# Antibody Fv variants against ribosomal protein uL24

The target was large ribosomal subunit protein uL24 from the PVC group.

Target sequence: MKMHVKRGDTVLVLSGADAGKTGKVLQVFPSQARAIVEGIRQVTRHLRKSQDYPKGAIIKKEAPLHVSKLKRQASAAKSVPPRPEKKAK

Starting Fv, numbered sequentially along each chain (H: heavy, L: light; target residues take no prefix): VH: EVQLVESGGGVVQPGGSLRLSCAASGFTLSERNMHWVRQAPGKGLEWVSVIIAKVALAYYADSVKGRFSISRDDSKNSLYLQMNSLRTEDTALYYCAKRSYYEDEETGEESDTLDVWGQGTTVTVSS VL: QSVLTQPPSASGTPGQRVTISCSGSSSNLGDDGINWYQQLPGTAPKLLIYSNNKRPSGVPDRFSGSKSGTSASLAISGLQSEDEADYYCAALEDGIQWVFGGGTKLTVL

Computed backbone of the complex, before any changes:
């Protein structure tokens, strides 16, 4: 799969519980043809107690998804902002 | 139980129009990517169109672009295919199909499938 | 619209193992999982295999799938008369469009 997205692009998500949502590409992994998209495919992590988290933590972190599941939004910054989606399953 | 039921097929002349319906039960249709797939008599499966979950964005096969329009009505939990400027090569059994997403827990690999299909509705375009 | 290549027919006798091949490109089979559908005469397609080698609930384990690069294979072991059907491979291209193989008519002799 050719990389058609880059960091900073606004993309539409085409698969999964987040299908129909848009977000900004935070990171790309060209060798894997994957990208991390802000607010998309969030995975709940249970962190143990550590120096940074003395009481432990429950955090959400975006998991990468394959770029074939993303469609680049042309010039979306000149139009309506991406709509957040609260009901992802 | 997840079910899809197509209707609205019929016999029309070339240049005519027809509207297909697909009633969904057992899931919220607007939260899924929904597809139309057709099968000409004695032929294989051909993808026609998709409407993207939660938004009104749609994509079409080149062979139907500009003539067909996919839509949904959330209040009726139903999918539609408006077919205009019909041609004899549009003669087929038309299926609606639900797209589902699977993730392998060990590898993180994602895949999509059309897991539920309706029985189809027949469209015949003949002069 | 891209296509996946399947042999137009295959045959076997009850109890035998039959394989059906499917060839694609890097834009579909190289990047995405393959699905297999069984279509019995007069019926809608039924999902048989997804994600290359996974079976939905209710599909017997004598059906198996594999993928290597841009090639995929469906294997049916312990062939039975009810397996006589058309079989299609399919893949999602660009997250948008489905690409189907031309179908393989399986005859059980």
């Amino acid at each position: 799969m050719k990389m058609h997205v880059k960091r900073g692009d606004t993309v539409l998500v085409l698969s999964g519980a987040d299908a129909g949502k848009t977000g900004k590409v935070l990171q790309v992994f060209p060798s894997q043809a994957r990208a991390i998209v802000e607010g998309i495919r969030q995975v709940t992590r249970h962190l143990r107690k550590s120096q940074d988290y003395p009481k432990g933590a429950i955090i959400k972190k975006e998991a990468p998804l394959h770029v074939s599941k993303l469609k680049r939004q042309a010039s979306a910054a000149k139009s309506v902002p991406p709509r957040p989606e609260k009901k992802a399953k | 139980e997840v079910q899809l039921v197509e209707s609205g097929g019929g016999v029309v002349q070339p240049g005519g129009s027809l509207r297909l319906s697909c009633a969904a039960s057992g899931f919220t249709l607007s939260e899924r990517n929904m597809h139309w797939v057709r099968q000409a008599p004695g032929k294989g499966l051909e993808w026609v169109s998709v409407i993207i979950a939660k938004v009104a964005l749609a994509y079409y096969a080149d062979s139907v672009k500009g003539r067909f329009s996919i839509s949904r009505d959330d209040s009726k939990n139903s999918l539609y295919l408006q077919m205009n400027s019909l041609r004899t090569e549009d003669t087929a059994l038309y299926y609606c199909a639900k797209r589902s997403y699977y993730e392998d827990e060990e590898t993180g690999e994602e895949s999509d499938t059309l897991d539920v299909w309706g029985q189809g509705t027949t469209v015949t375009v003949s002069s | 619209q891209s296509v996946l290549t399947q042999p137009p027919s295959a045959s076997g006798t009850p109890g035998q193992r039959v394989t059906i091949s499917c060839s694609g490109s890097s834009s579909n089979l190289g990047d995405d999982g393959i699905n297999w559908y069984q279509q019995l005469p007069g019926t809608a397609p039924k999902l048989l295999i997804y994600s290359n080698n996974k079976r939905p609930s209710g599909v017997p384990d004598r059906f198996s799938g594999s993928k290597s690069g841009t090639s995929a294979s469906l294997a049916i072991s312990g062939l039975q008369s009810e397996d006589e059907a058309d079989y299609y491979c399919a893949a999602l291209e660009d997250g948008i469009q489905w690409v189907f193989g031309g179908g393989t008519k399986l005859t059980v002799l």

All structures and binding outcomes here are computational predictions, and none has been measured.

## The heavy and light loops around L14 and S15

The H:N33W and H:K54A variant, set against the starting design, was predicted to be a far weaker binder. H:N33 in CDR-H1 had hydrogen bonded to the backbone of L14, and H:K54 in CDR-H2 to the backbone of A17 and A19. Tryptophan is much bulkier than asparagine, and alanine has no side-chain donor, so both backbone anchors were probably lost. The variant could not be placed reliably, and neither mutation could be blamed alone. The starting sequence remained the working design.

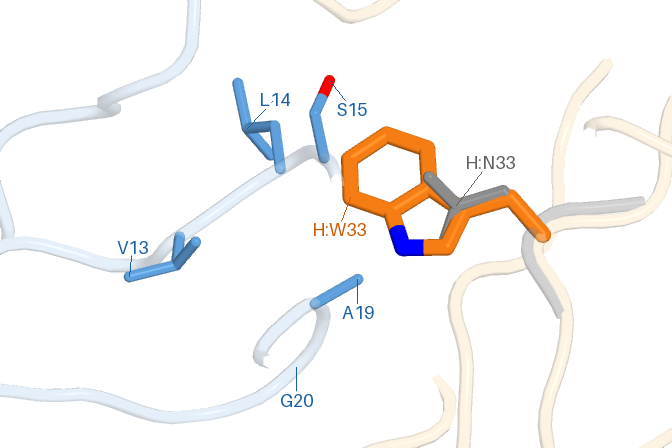
H:N33W laid onto the earlier pose near V13, L14, S15, A19 and G20, with the old side chain gray, the new one orange and target residues blue. In every panel, a dashed line is a polar contact in that particular model; the discussion ignores those that don't recur across predictions.

Once L:D94K and L:G95R were made in CDR-L3, the modelled interaction was undermined. Both original residues had only grazed L14 and S68. L:K94 stayed marginal, while L:R95 hydrogen bonded to S68 and lay against S68 and K69. The pose shifted, however, and despite some new contacts elsewhere, H:K54 lost both backbone hydrogen bonds and H:E110 lost its salt bridge to R34. Added positive charge may also have been unwelcome on this lysine-rich target.

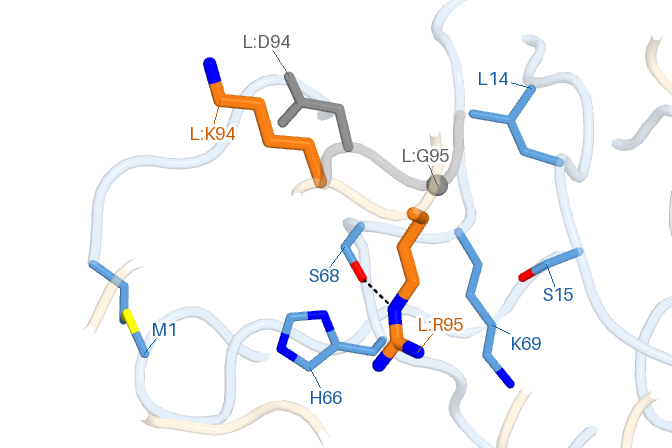
L:G95R and L:D94K, with M1, L14, S15, H66, S68 and K69.

Combining H:D112N with L:S26V gave a large loss in predicted affinity. H:D112 in CDR-H3 had made a hydrogen bond to S15 and a salt bridge to K69, whereas L:S26 in CDR-L1 had no lasting contact. Asparagine keeps the shape of aspartate but drops its charge, making the missing salt bridge the likelier cause. No dependable pose emerged to confirm this.

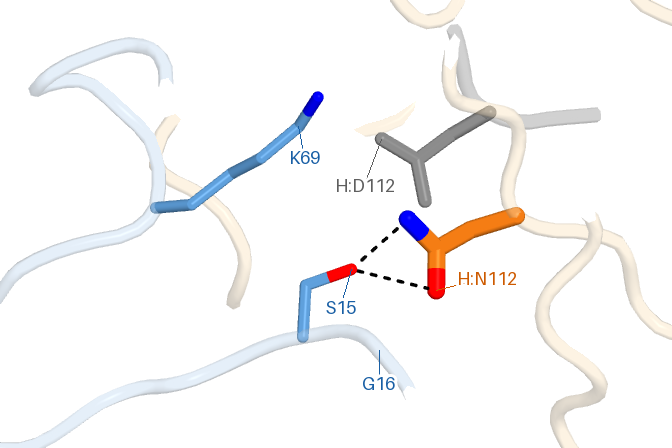
H:D112N, with S15, G16 and K69.

The variant carrying H:A53L and L:I96E was expected to bind much more weakly than the working design. H:A53 had rested on A19 and L:I96 on L14, both nonpolar contacts. Leucine may have crowded the first site, and glutamate would have put a charge against a hydrocarbon side chain at the second. These remained inferences, since the binding arrangement was uncertain.

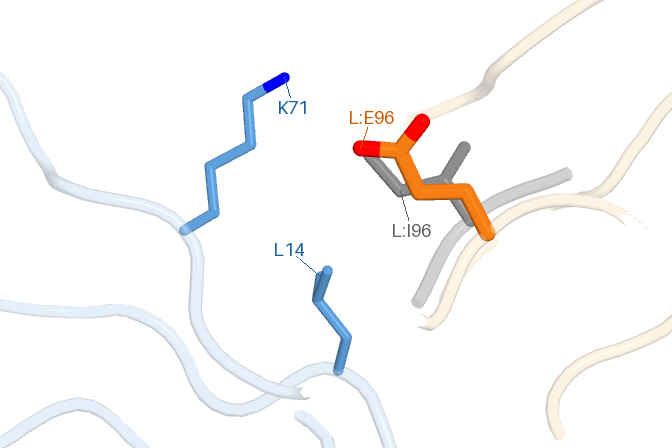
L:I96E, with L14 and K71.

## The basic side chains R41 and K69

With H:E103K and L:G95W in place, the computed interaction was weakened. H:E103 in CDR-H3 had formed a salt bridge with R41, and the lysine set a like charge there instead. L:W95 covered S15, S68 and K69 and hydrogen bonded to S68. As with L:R95, the pose moved and H:K54 lost its two backbone hydrogen bonds, and this time the bond from H:R99 to L14 went too. Charge repulsion and displacement by the large ring were both plausible causes.

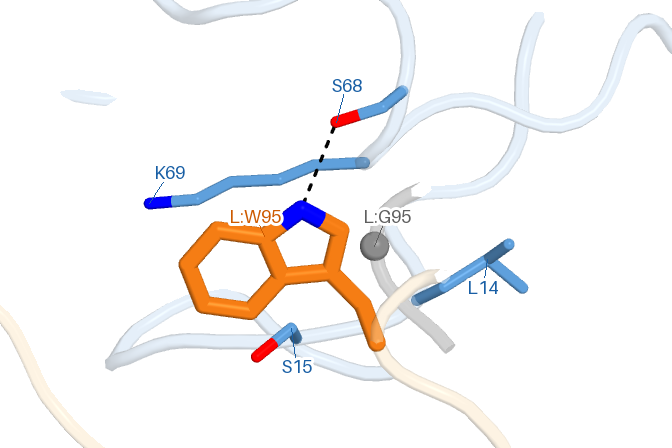
L:G95W, with L14, S15, S68 and K69.

The pair L:D32Q and L:D94R brought a loss in predicted affinity. L:D32 in CDR-L1 had made a second salt bridge to K69, and the neutral glutamine kept no regular contact. L:R94 merely brushed S68. Elsewhere, the H:K54 bond to A19 and the H:E110 bridge to R34 disappeared. Removing two acids and adding a base probably made the light chain a poorer electrostatic match.

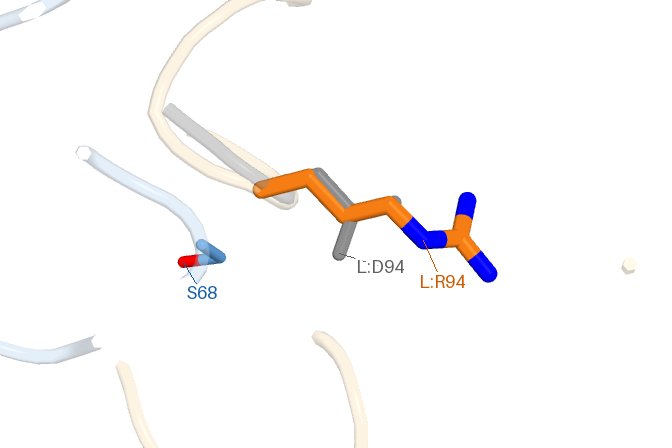
L:D94R near S68, with the old binder laid onto the new pose.

The H:A53G and L:G95P variant was modelled as a far weaker binder, with no reliable pose. Glycine removed the methyl group that had touched A19. Proline replaced a glycine that scarcely met the target, but it sharply restricts the backbone and may have reshaped CDR-L3. Either could have accounted for the result.

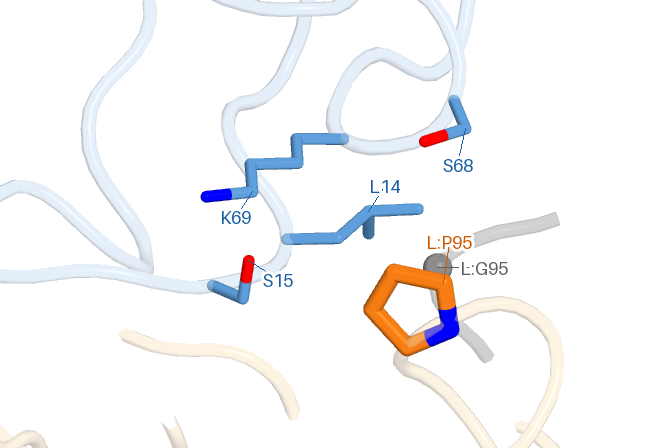
L:G95P, with L14, S15, S68 and K69.

Once H:D112L and L:D94R were introduced, the predicted interaction was undermined, and again the complex could not be modelled with confidence. Leucine could supply neither the hydrogen bond to S15 nor the salt bridge to K69, while the arginine replaced a peripheral acid. Together with H:D112N, this suggested a need for aspartate at H:112, although each test included a second mutation. The working design was still the starting sequence.

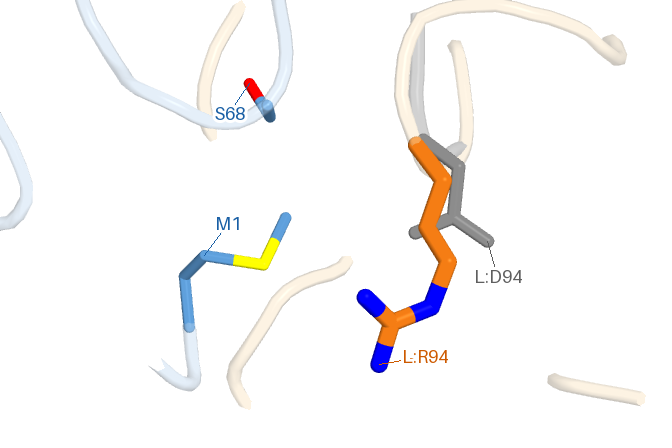
L:D94R laid onto the earlier pose, with M1 and S68.

## The A17 to K21 stretch and the light-chain edge

H:K54R together with L:D31A gave a gain in predicted affinity. H:R54 kept the hydrogen bonds to the A17 and A19 backbone and added packing against G20 and K21, despite sharing the charge of K21. Its broad guanidinium group offers several donors and a flat face, which may suit this exposed backbone. L:D31 had lain against M1, while L:A31 lightly touched H66.

The pose shifted, bringing H:Y101 onto A17 and giving H:D112 a hydrogen bond to the G16 backbone. H:R99 lost its bond to L14, and H:E110 lost R34 and L65. Neither mutation was isolated, and both entered the working design.

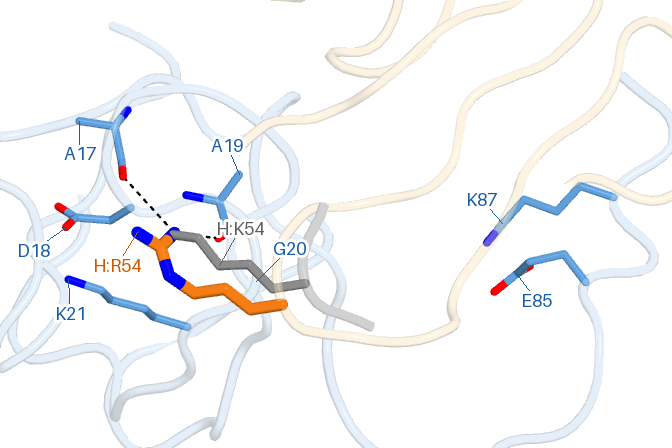
H:K54R, with A17, D18, A19, G20, K21, E85 and K87.

The L:L92S and L:I96T variant was predicted to bind more strongly than that design. L:L92 in CDR-L3 had just reached S15, and serine made no persistent contact. L:T96 sat against L14 as isoleucine had, retaining a branched shape and a methyl group in a smaller, more polar side chain. No new contact explained the improvement. Both mutations were carried forward.

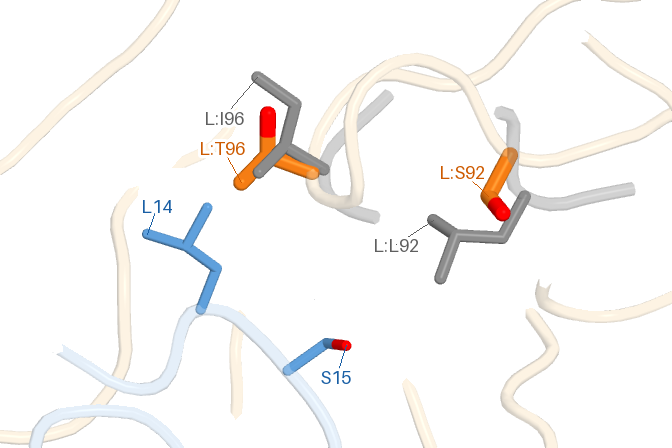
L:I96T and L:L92S, with L14 and S15.

## The flanks at K71 and R41

After H:L57E and H:E103I were made, the modelled interaction was weakened. H:L57 in CDR-H2 had skimmed L12, L14 and K71. The glutamate packed against L12 and K71 and formed a salt bridge with K71, while H:Y59 gained contact with L14. H:I103, however, gave up the salt bridge to R41 and made nothing in its place. Both replacements of H:E103 had now accompanied a decline, suggesting that the R41 pairing was worth more than the new one at K71. The variant was set aside.

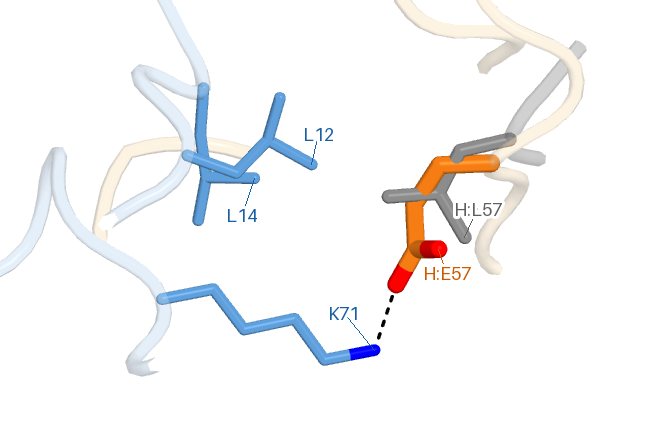
H:L57E, with L12, L14 and K71.

## The CDR3 loops and CDR-H2 along S15 to K21

H:S111T with the reversion L:S92L left predicted affinity at about parity. H:S111 in CDR-H3 had grazed K69, and threonine lost that touch. The restored leucine just reached S15 and K69, and the pose shifted, with H:Y59 settling on L14. Trading such marginal contacts apparently mattered little, and the working design was unchanged.

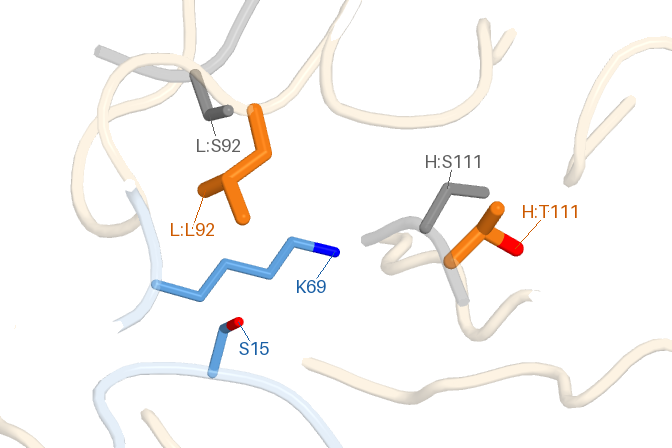
L:S92L and H:S111T, with S15 and K69.

The H:R54G and H:G108Q variant was computed to be a roughly equivalent binder. Glycine gave up all the arginine's contacts from A17 to K21, and H:V55 came off G20. In CDR-H3, H:Q108 kept the backbone hydrogen bond to R41 that glycine had made, while its side chain packed against V43 and hydrogen bonded to R45. These additions may have offset the losses, or H:R54 may have contributed less than its contacts implied. Neither mutation was kept.

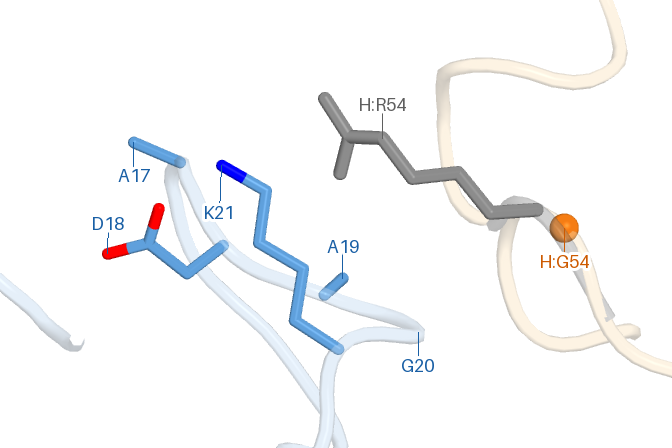
H:R54G, with A17, D18, A19, G20 and K21.

Once H:T28P and H:R99Q were made, the predicted interaction was preserved at about the same level. Position H:28 in CDR-H1 stayed clear of the target with either residue. H:R99 in CDR-H3 had only brushed S15 since the earlier shift in pose, and glutamine did the same. The unchanged contacts fitted the outcome, and the pair was not adopted.

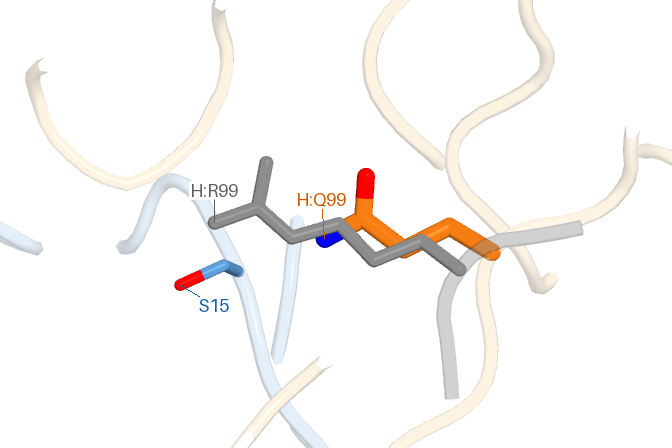
H:R99Q, with S15.

Pairing H:R99Q with L:S92L produced a gain in predicted affinity. H:Q99 lightly touched G16 as well as S15, and L:L92 regained its slight contact with S15. Removing a positive charge near a basic target may have helped, but these small contact changes did not explain the gain. Each mutation had given parity with a different partner, so neither earned the credit alone. Both entered the working design, returning L:92 to its original leucine.

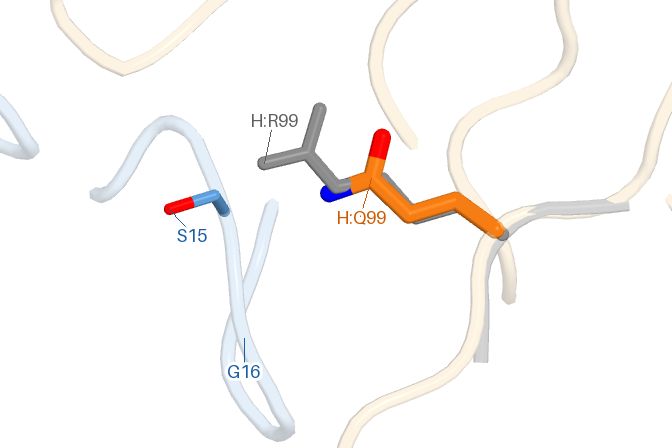
H:R99Q near S15 and G16, with the old binder laid onto the new pose.

The H:R54D and L:G95Y variant was predicted to be a weaker binder than this working design. H:R54 had been hydrogen bonding to the A19 backbone and lying against G20 and K21. Aspartate left that stretch and, in a shifted pose, formed a salt bridge with R83 near the target's C-terminus, which H:E31 also engaged. L:Y95 pressed on H66, S68 and K69, where glycine had made only glancing contacts. The H:D112 bridge to K69 was lost, as were the contacts of H:V55 with G20 and L:A31 with H66. The new contacts apparently did not make up for these.

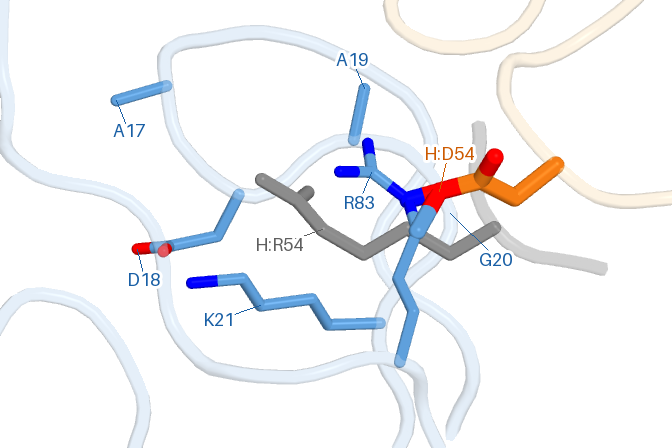
H:R54D, with A17, D18, A19, G20, K21 and R83.

With H:R54Y and L:G95M made, the modelled interaction was undermined. Tyrosine retained the packing against G20 and K21 but not the hydrogen bond to A19, and L:M95 packed against S15 and K69. The same three contacts of H:D112, H:V55 and L:A31 disappeared. Since H:R54G had been tolerated in another pairing, a side chain at L:95 disturbing the K69 site was a plausible contributor, though it was never tested alone. The working design stood.

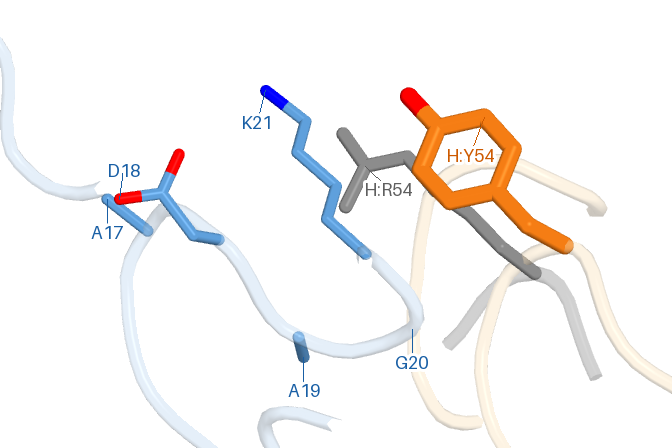
H:R54Y, with A17, D18, A19, G20 and K21.

## The whole interface

The best design carried H:K54R, H:R99Q, L:D31A and L:I96T. It was predicted to bind far better than the starting Fv, and its interface was modelled with confidence.

Final sequence: VH: EVQLVESGGGVVQPGGSLRLSCAASGFTLSERNMHWVRQAPGKGLEWVSVIIARVALAYYADSVKGRFSISRDDSKNSLYLQMNSLRTEDTALYYCAKQSYYEDEETGEESDTLDVWGQGTTVTVSS VL: QSVLTQPPSASGTPGQRVTISCSGSSSNLGADGINWYQQLPGTAPKLLIYSNNKRPSGVPDRFSGSKSGTSASLAISGLQSEDEADYYCAALEDGTQWVFGGGTKLTVL

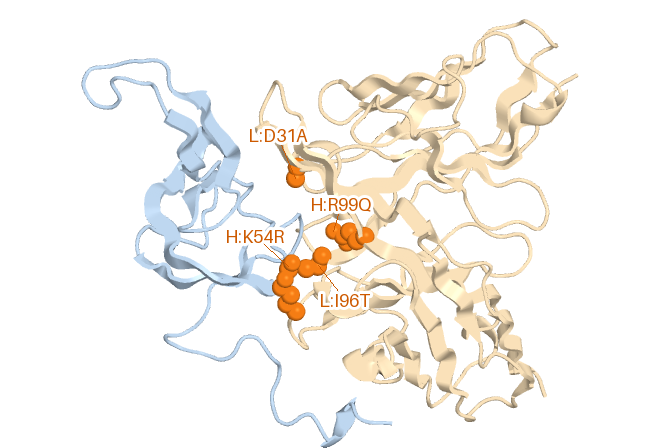
The whole final complex, with the target pale blue, the binder pale orange and side chains that differ from the start as orange spheres.

The predictions favored a binder that gripped the L14 to K21 stretch with hydrogen bonds and close packing. H:N33, H:E110, H:D112 and H:R54 bonded to the backbone of L14, A17, G16 and A19, respectively. Small residues at H:A53, H:V55 and L:T96 fitted against A19, G20 and L14, while the aromatic H:Y59 covered L14 and H:Y101 covered G16 and A17. At the edges, H:L57 met K71 and L:A31 met H66.

Around that stretch, they favored acids facing the target's bases: H:D112 and L:D32 at K69, H:E103 and H:E110 at R41, and H:E109 at R34. The backbone of H:G108 also held R41.

The changes to avoid, judged from paired mutations throughout, were removing the acids at H:103, H:112 or L:32, adding bulk at H:33, resizing H:A53, and placing a base at L:94 or an acid at L:96. Glycine was preferred at L:95, where every replacement accompanied weaker predicted binding, even when the new side chain made more contacts of its own.